# Edits to a minibinder against the Holliday junction resolvase RecU

A helix-borne tyrosine marks the site examined on RecU, a Holliday junction resolvase from Dethiosulfovibrionaceae. Arginines, glutamates and a tryptophan contribute to the same surface, against which a 63-residue minibinder laid its second and third helices. All structures and effects described here were computed, and none was confirmed by experiment.

Target sequence: MARRGYRFEHEIDRVIAYLGSCGIHGHKNHARRTVDGVFLEGEPFDYEVFSNGKLHCFDAKESKTARWSLKNAKPAQVNALIQCANHGAEAYFLVHFEGSGVRRFDAEQVKAAMAAGKTFLTADEGRPWDWEELTGSRGSRKNTA

Starting binder: MTEEEEAEATYEREARLHPGLSPMELFYRAIRAARRASEAGDDESFEFYLRLMEYMAKREASQ

The predicted pose of the binder on its target:
Amino acid sequence: MARRGYRFEHEIDRVIAYLGSCGIHGHKNHARRTVDGVFLEGEPFDYEVFSNGKLHCFDAKESKTARWSLKNAKPAQVNALIQCANHGAEAYFLVHFEGSGVRRFDAEQVKAAMAAGKTFLTADEGRPWDWEELTGSRGSRKNTA
Amino acid sequence: MTEEEEAEATYEREARLHPGLSPMELFYRAIRAARRASEAGDDESFEFYLRLMEYMAKREASQ
Repeated sequence: MARRGYRFEHEIDRVIAYLGSCGIHGHKNHARRTVDGVFLEGEPFDYEVFSNGKLHCFDAKESKTARWSLKNAKPAQVNALIQCANHGAEAYFLVHFEGSGVRRFDAEQVKAAMAAGKTFLTADEGRPWDWEELTGSRGSRKNTA
Repeated sequence: MTEEEEAEATYEREARLHPGLSPMELFYRAIRAARRASEAGDDESFEFYLRLMEYMAKREASQ
């Protein structure tokens, strides 16, 4: 069986590397320990990209159906993303749905759904996503007339 | 042909087929190709497009 989150994460790894080559800061968070050996939990979300004057904080999920189970959105992740959004960052989940592509769900949207007692969100409730939204697709196409 | 040579040849072909696209726009095309391959269960193509994306990052870094 394919490793669904594994495959989307492999795509993201290459995106982060490419952005870095273009001078666009991107970082994938991992569990860390202090120099004293005290175990630090990793960041509550996996990715940070700073582009066009805007910090993007996001986590990546995968679903084999058009329904993304909210049990996979840990409360700590949602709350951390909300804090980023409260300070002006773009803060969201990217969910790769088999057959429906990648959809963006803002952290506020996820929190509201959880508060309403929902156990899932559908692909149609997410915004279609393309990596061009993160960096702008208008580099060489930009008309400077 | 090595994997890097294959990726280079593919990149150059894509650039010729899409002369109005920037390197970043060609990279976005490679992402979409990898995603289509993954969704189709085509593991060989998926792995190839990941290598193409890696090549494109190396190419950009050496510019």

Each variant was made from, and compared with, the best design so far.

## 1. Glutamate 60 to glutamine

Changing glutamate 60 to glutamine, in the binder's third helix, had no clear predicted effect and was not kept. Both side chains rested against the target's Tyr18, Ser21 and Cys22, suggesting that this packing did not require a charge.

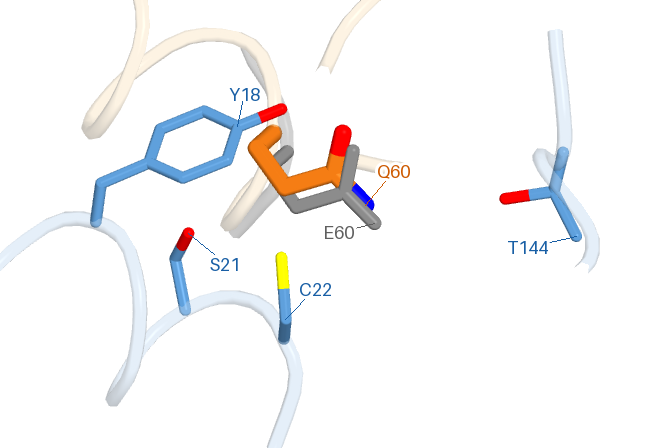
Glutamate 60 (gray) to glutamine (orange), with target residues including Tyr18, Ser21 and Cys22 in blue. Only one of the repeated predictions is pictured each time, with dashes for its possible hydrogen bonds; the text follows the consensus of the predictions, so the two can differ.

## 2. Phenylalanine 27 to histidine

Changing phenylalanine 27 to histidine, in the second helix, was predicted to destabilize the complex and was dropped. The smaller, more polar ring retained the target's Tyr18 but lost Val15. The binder also shifted, breaking its Asp43 salt bridge to the target's Arg7.

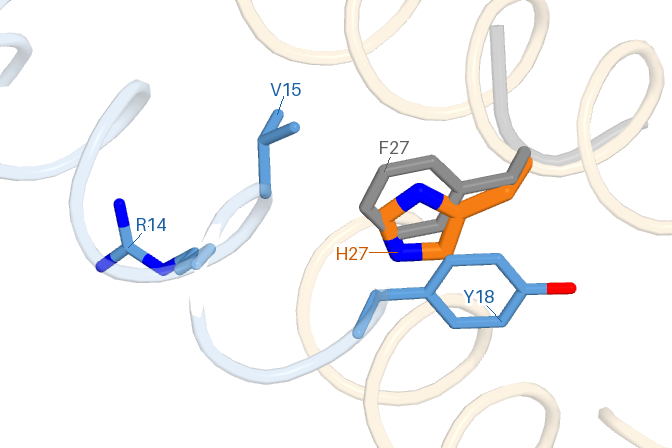
Phenylalanine 27 to histidine, with target Arg14, Val15 and Tyr18.

## 3. Glutamate 25 to glutamine

The edit of glutamate 25 to glutamine left the modelled interaction essentially unchanged and was not retained. This second-helix position was peripheral: glutamate grazed the target's Ser140, and glutamine grazed Glu132.

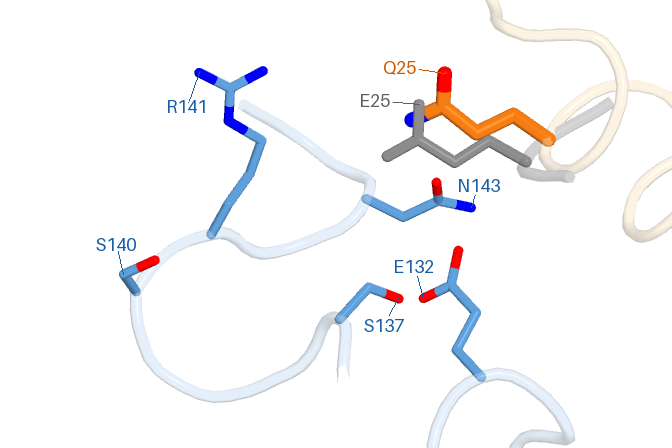
Glutamate 25 to glutamine, with target residues including Glu132, Ser137 and Ser140.

## 4. Isoleucine 31 to alanine

With isoleucine 31 changed to alanine, the modelled interaction got much stronger, and this variant became the best design so far. Isoleucine had pressed from the second helix against the target's Glu11, Val15 and Trp131, whereas alanine only brushed Glu11 and Trp131. A gain from less contact suggests that the branched side chain had crowded the interface.

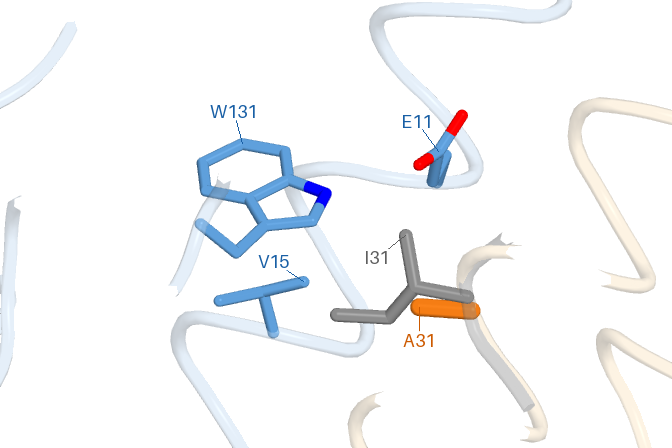
Isoleucine 31 to alanine, with target Glu11, Val15 and Trp131.

## 5. Glycine 20 to tyrosine

For glycine 20 to tyrosine, the predicted effect was neutral, and glycine stayed. Neither residue made lasting contact with the target from this binder loop.

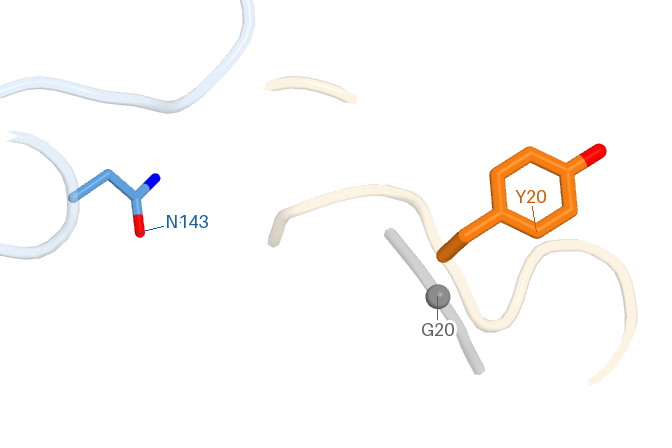
Glycine 20 to tyrosine, with target Asn143.

## 6. Phenylalanine 27 to histidine, alongside Ala31

Repeating phenylalanine 27 to histidine was predicted to stabilize the complex, and the edit was carried forward with Ala31. This time histidine kept both the target's Val15 and Tyr18, while the binder's Arg32 and Arg35 gained contacts with the target's Asp130. Only position 31 distinguished this variant from variant 2, so alanine there may have let the helix settle with histidine still in reach of Val15.

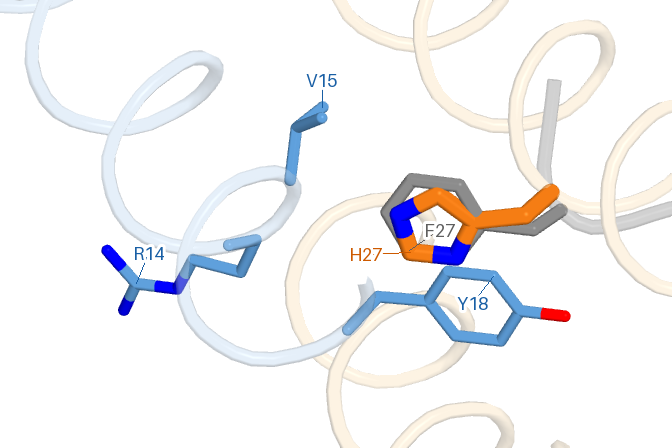
Phenylalanine 27 to histidine, with target Arg14, Val15 and Tyr18.

## 7. Glutamate 60 to tyrosine

The edit of glutamate 60 to tyrosine had a negative predicted effect and was discarded. By now, the glutamate formed a salt bridge with the target's Lys142. Tyrosine preserved the packing and added hydrogen bonds to the target's Ser140 and Arg141 backbone, but these apparently did not repay the lost charge pair.

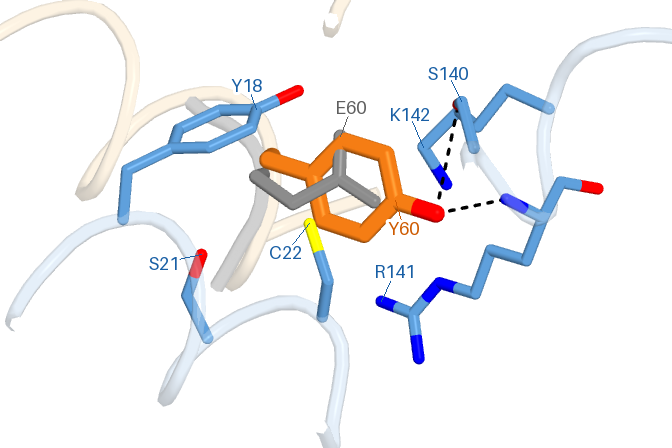
Glutamate 60 to tyrosine, with target Tyr18, Ser21, Cys22, Ser140, Arg141 and Lys142.

## 8. Leucine 50 to alanine

Changing leucine 50 to alanine was predicted to destabilize the complex severely, so leucine remained. From the third helix it had spanned the target's His10 and Arg14, but alanine reached only Arg14. The binder's Arg35 also lost its bridge to the target's Asp130, suggesting that leucine helped seat both helices.

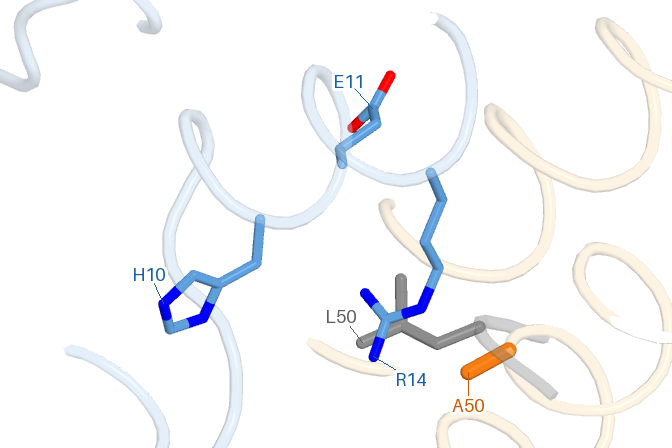
Leucine 50 to alanine, with target His10, Glu11 and Arg14.

## 9. Glutamate 25 to tyrosine

The modelled interaction got weaker when glutamate 25 was changed to tyrosine, and the edit was set aside. Glutamate now lay against the target's Ser137, while tyrosine contacted Glu132 instead, and the bridge from binder Arg35 to target Asp130 disappeared. Since glutamine had been tolerated earlier, ring bulk may have mattered more than charge.

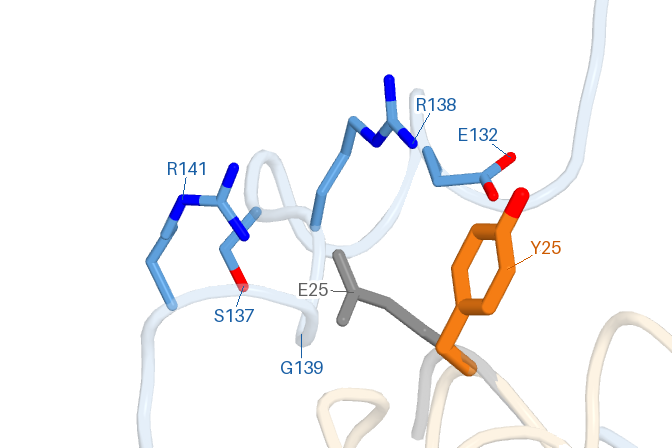
Glutamate 25 to tyrosine, with target residues including Glu132 and Ser137.

## 10. Alanine 61 to histidine

Changing alanine 61 to histidine made no appreciable predicted difference, and alanine was kept. At this end of the third helix, either side chain merely skimmed the target's Ser21.

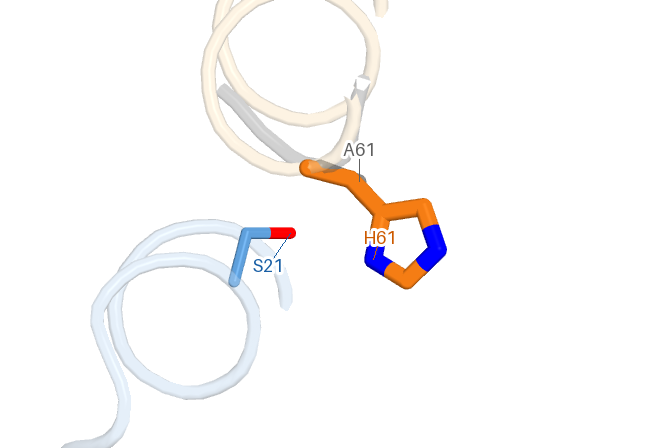
Alanine 61 to histidine, with target Ser21.

## 11. Alanine 31 to valine

For alanine 31 to valine, the predicted effect was strongly negative, and alanine stayed. Valine added the target's Val15 to the existing Glu11 contact, but the binder shifted and its Arg35 lost packing against the target's Glu11 and His96. As with isoleucine, branching here probably crowded the interface.

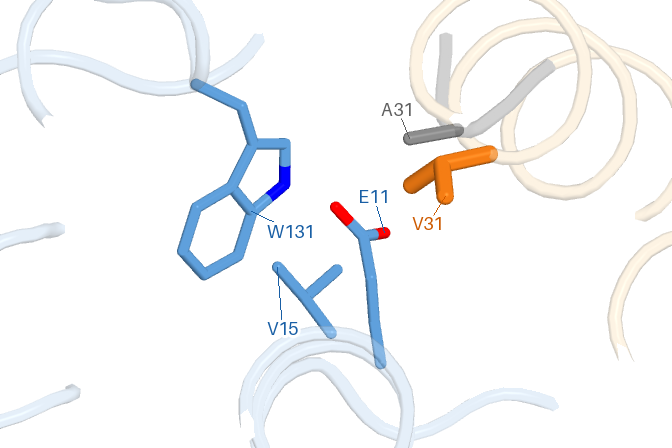
Alanine 31 to valine, with target Glu11, Val15 and Trp131.

## 12. Glutamate 54 to isoleucine

Changing glutamate 54 to isoleucine made the modelled interaction much weaker, and the variant was abandoned. This third-helix glutamate had formed a salt bridge with the target's Arg14. Without it, the binder docked differently, placing isoleucine against the target's Tyr18 and Cys22. The charge pair probably helped fix the binder's orientation.

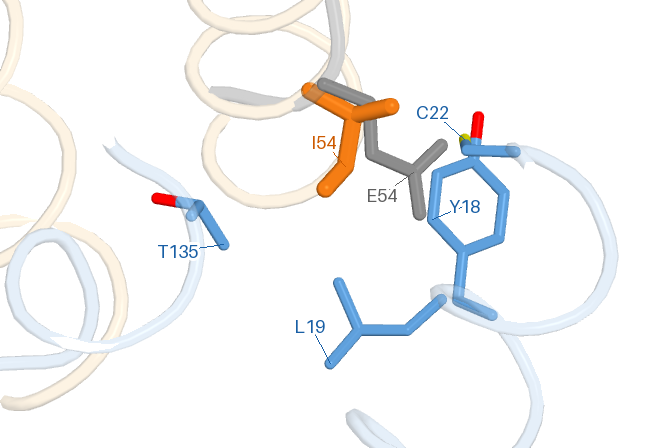
Glutamate 54 to isoleucine, with the old binder overlaid on the new pose and target Tyr18, Leu19, Cys22 and Thr135 shown.

## 13. Arginine 32 to glycine

The edit of arginine 32 to glycine was predicted to destabilize the complex greatly and was not adopted. Arginine had bridged the target's Asp130 and Glu132, whereas glycine only came near Trp131. The loss probably reflected these missing charge pairs, although glycine may also have loosened the second helix.

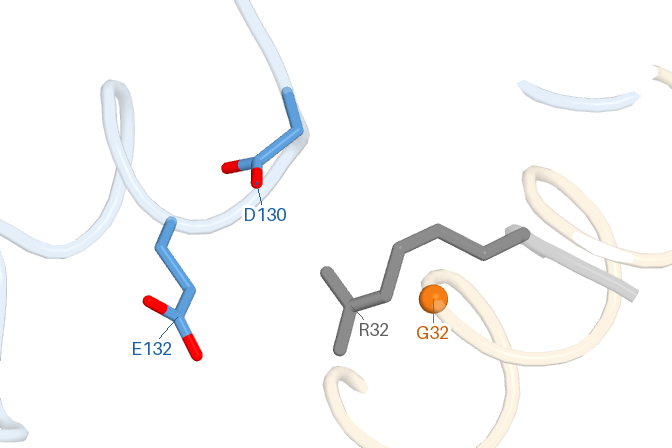
Arginine 32 to glycine, with target Asp130 and Glu132.

## 14. Leucine 50 to tyrosine

Changing leucine 50 to tyrosine had a negative predicted effect, so leucine was again retained. Like alanine, tyrosine kept the target's Arg14 but lost His10, and the binder's Arg35 lost packing against the target's Glu11 and Val102. Leucine's shape therefore seemed to matter more than size alone.

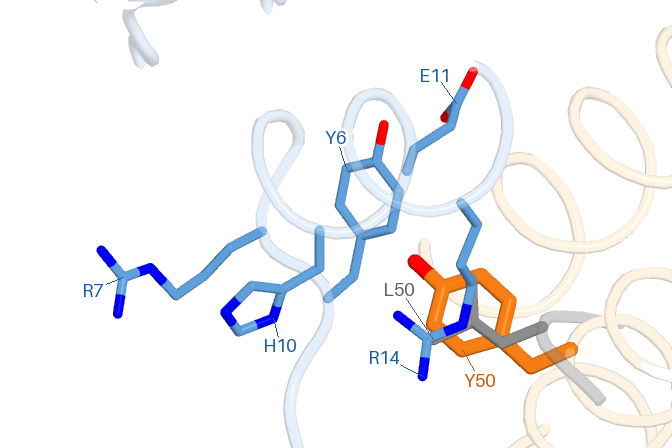
Leucine 50 to tyrosine, with target residues including His10 and Arg14.

## 15. Arginine 35 to glutamine

With arginine 35 changed to glutamine, the modelled interaction got weaker, and arginine stayed. It had reached from the second helix to the target's His96 and Val102 while pairing with Glu11 and Asp130. The shorter, neutral glutamine kept only His96, suggesting that both reach and charge contributed.

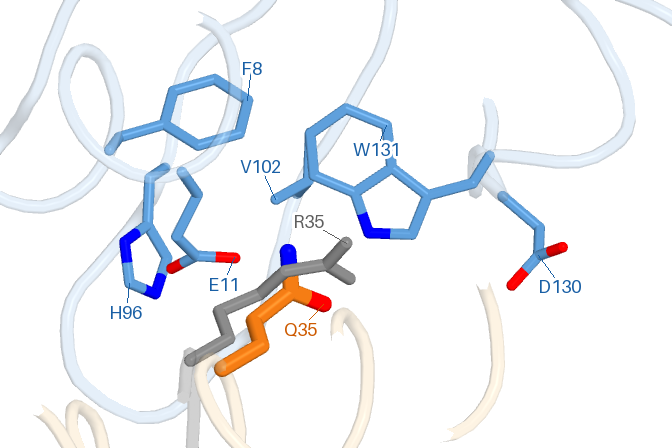
Arginine 35 to glutamine, with target residues including Glu11, His96, Val102 and Asp130.

## 16. Tyrosine 28 to glutamate

For tyrosine 28 to glutamate, a large destabilization was predicted, and the edit was dropped. The second-helix ring had rested on the target's Trp131 and Glu132, with a hydrogen bond to Thr135. Glutamate hydrogen-bonded to Thr135 and Ser137, but gave up the packing and brought a negative charge close to Glu132. Both changes probably contributed.

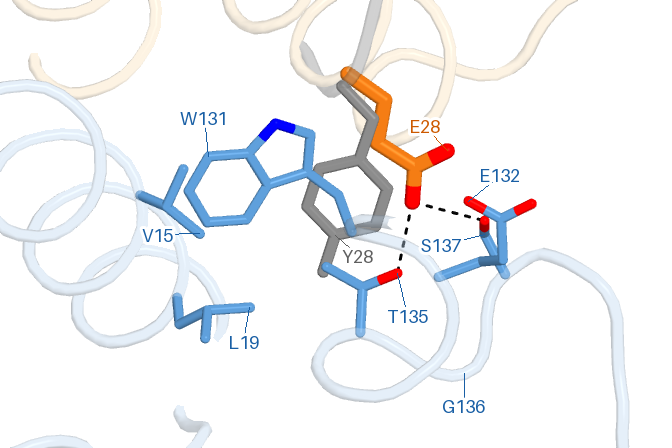
Tyrosine 28 to glutamate, with target residues including Trp131, Glu132, Thr135 and Ser137.

## 17. Serine 38 to glycine

Changing serine 38 to glycine had a negative predicted effect, and serine was kept. It had contacted the target's Arg7, while glycine only grazed Tyr6. The binder's Asp43 and Phe46 also lost Arg7, so this second-helix serine may have helped position that arginine.

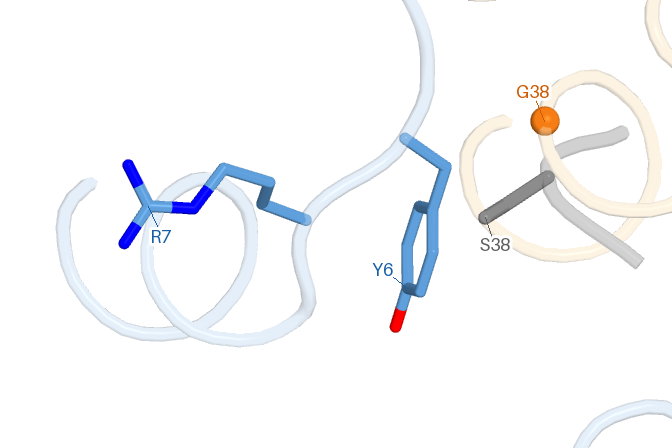
Serine 38 to glycine, with target Tyr6 and Arg7.

## The resulting design

The best design overall was variant 6, combining isoleucine 31 to alanine with phenylalanine 27 to histidine. Its interface was predicted with confidence, and its modelled interaction was much stronger than that of the starting binder.

Final binder: MTEEEEAEATYEREARLHPGLSPMELHYRAARAARRASEAGDDESFEFYLRLMEYMAKREASQ

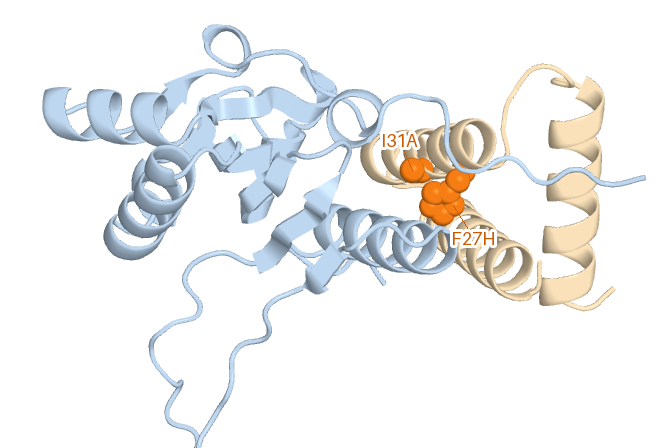
The final complex, with the target in pale blue, the binder in pale orange and the changed side chains as orange spheres.

## What this target wants from a binder

The predictions favored complementary charges: binder Arg32 and Arg35 facing the target's Glu11, Asp130 and Glu132, Glu54 paired with the target's Arg14, and Glu60 near its Lys142. For packing, they favored Tyr28 against the target's Trp131, Leu50 across its His10 and Arg14, and Ser38 beside its Arg7. Position 31 did best with small alanine, and only in that setting did histidine outperform phenylalanine at 27, against the target's Val15 and Tyr18. Binder positions 20 and 61 were indifferent to the edits tried.

The predictions argued against branched side chains at 31, an acid at 28, tyrosine at 25, 50 or 60, alanine at 50, glycine at 32 or 38, and removal of the charges at 35 and 54.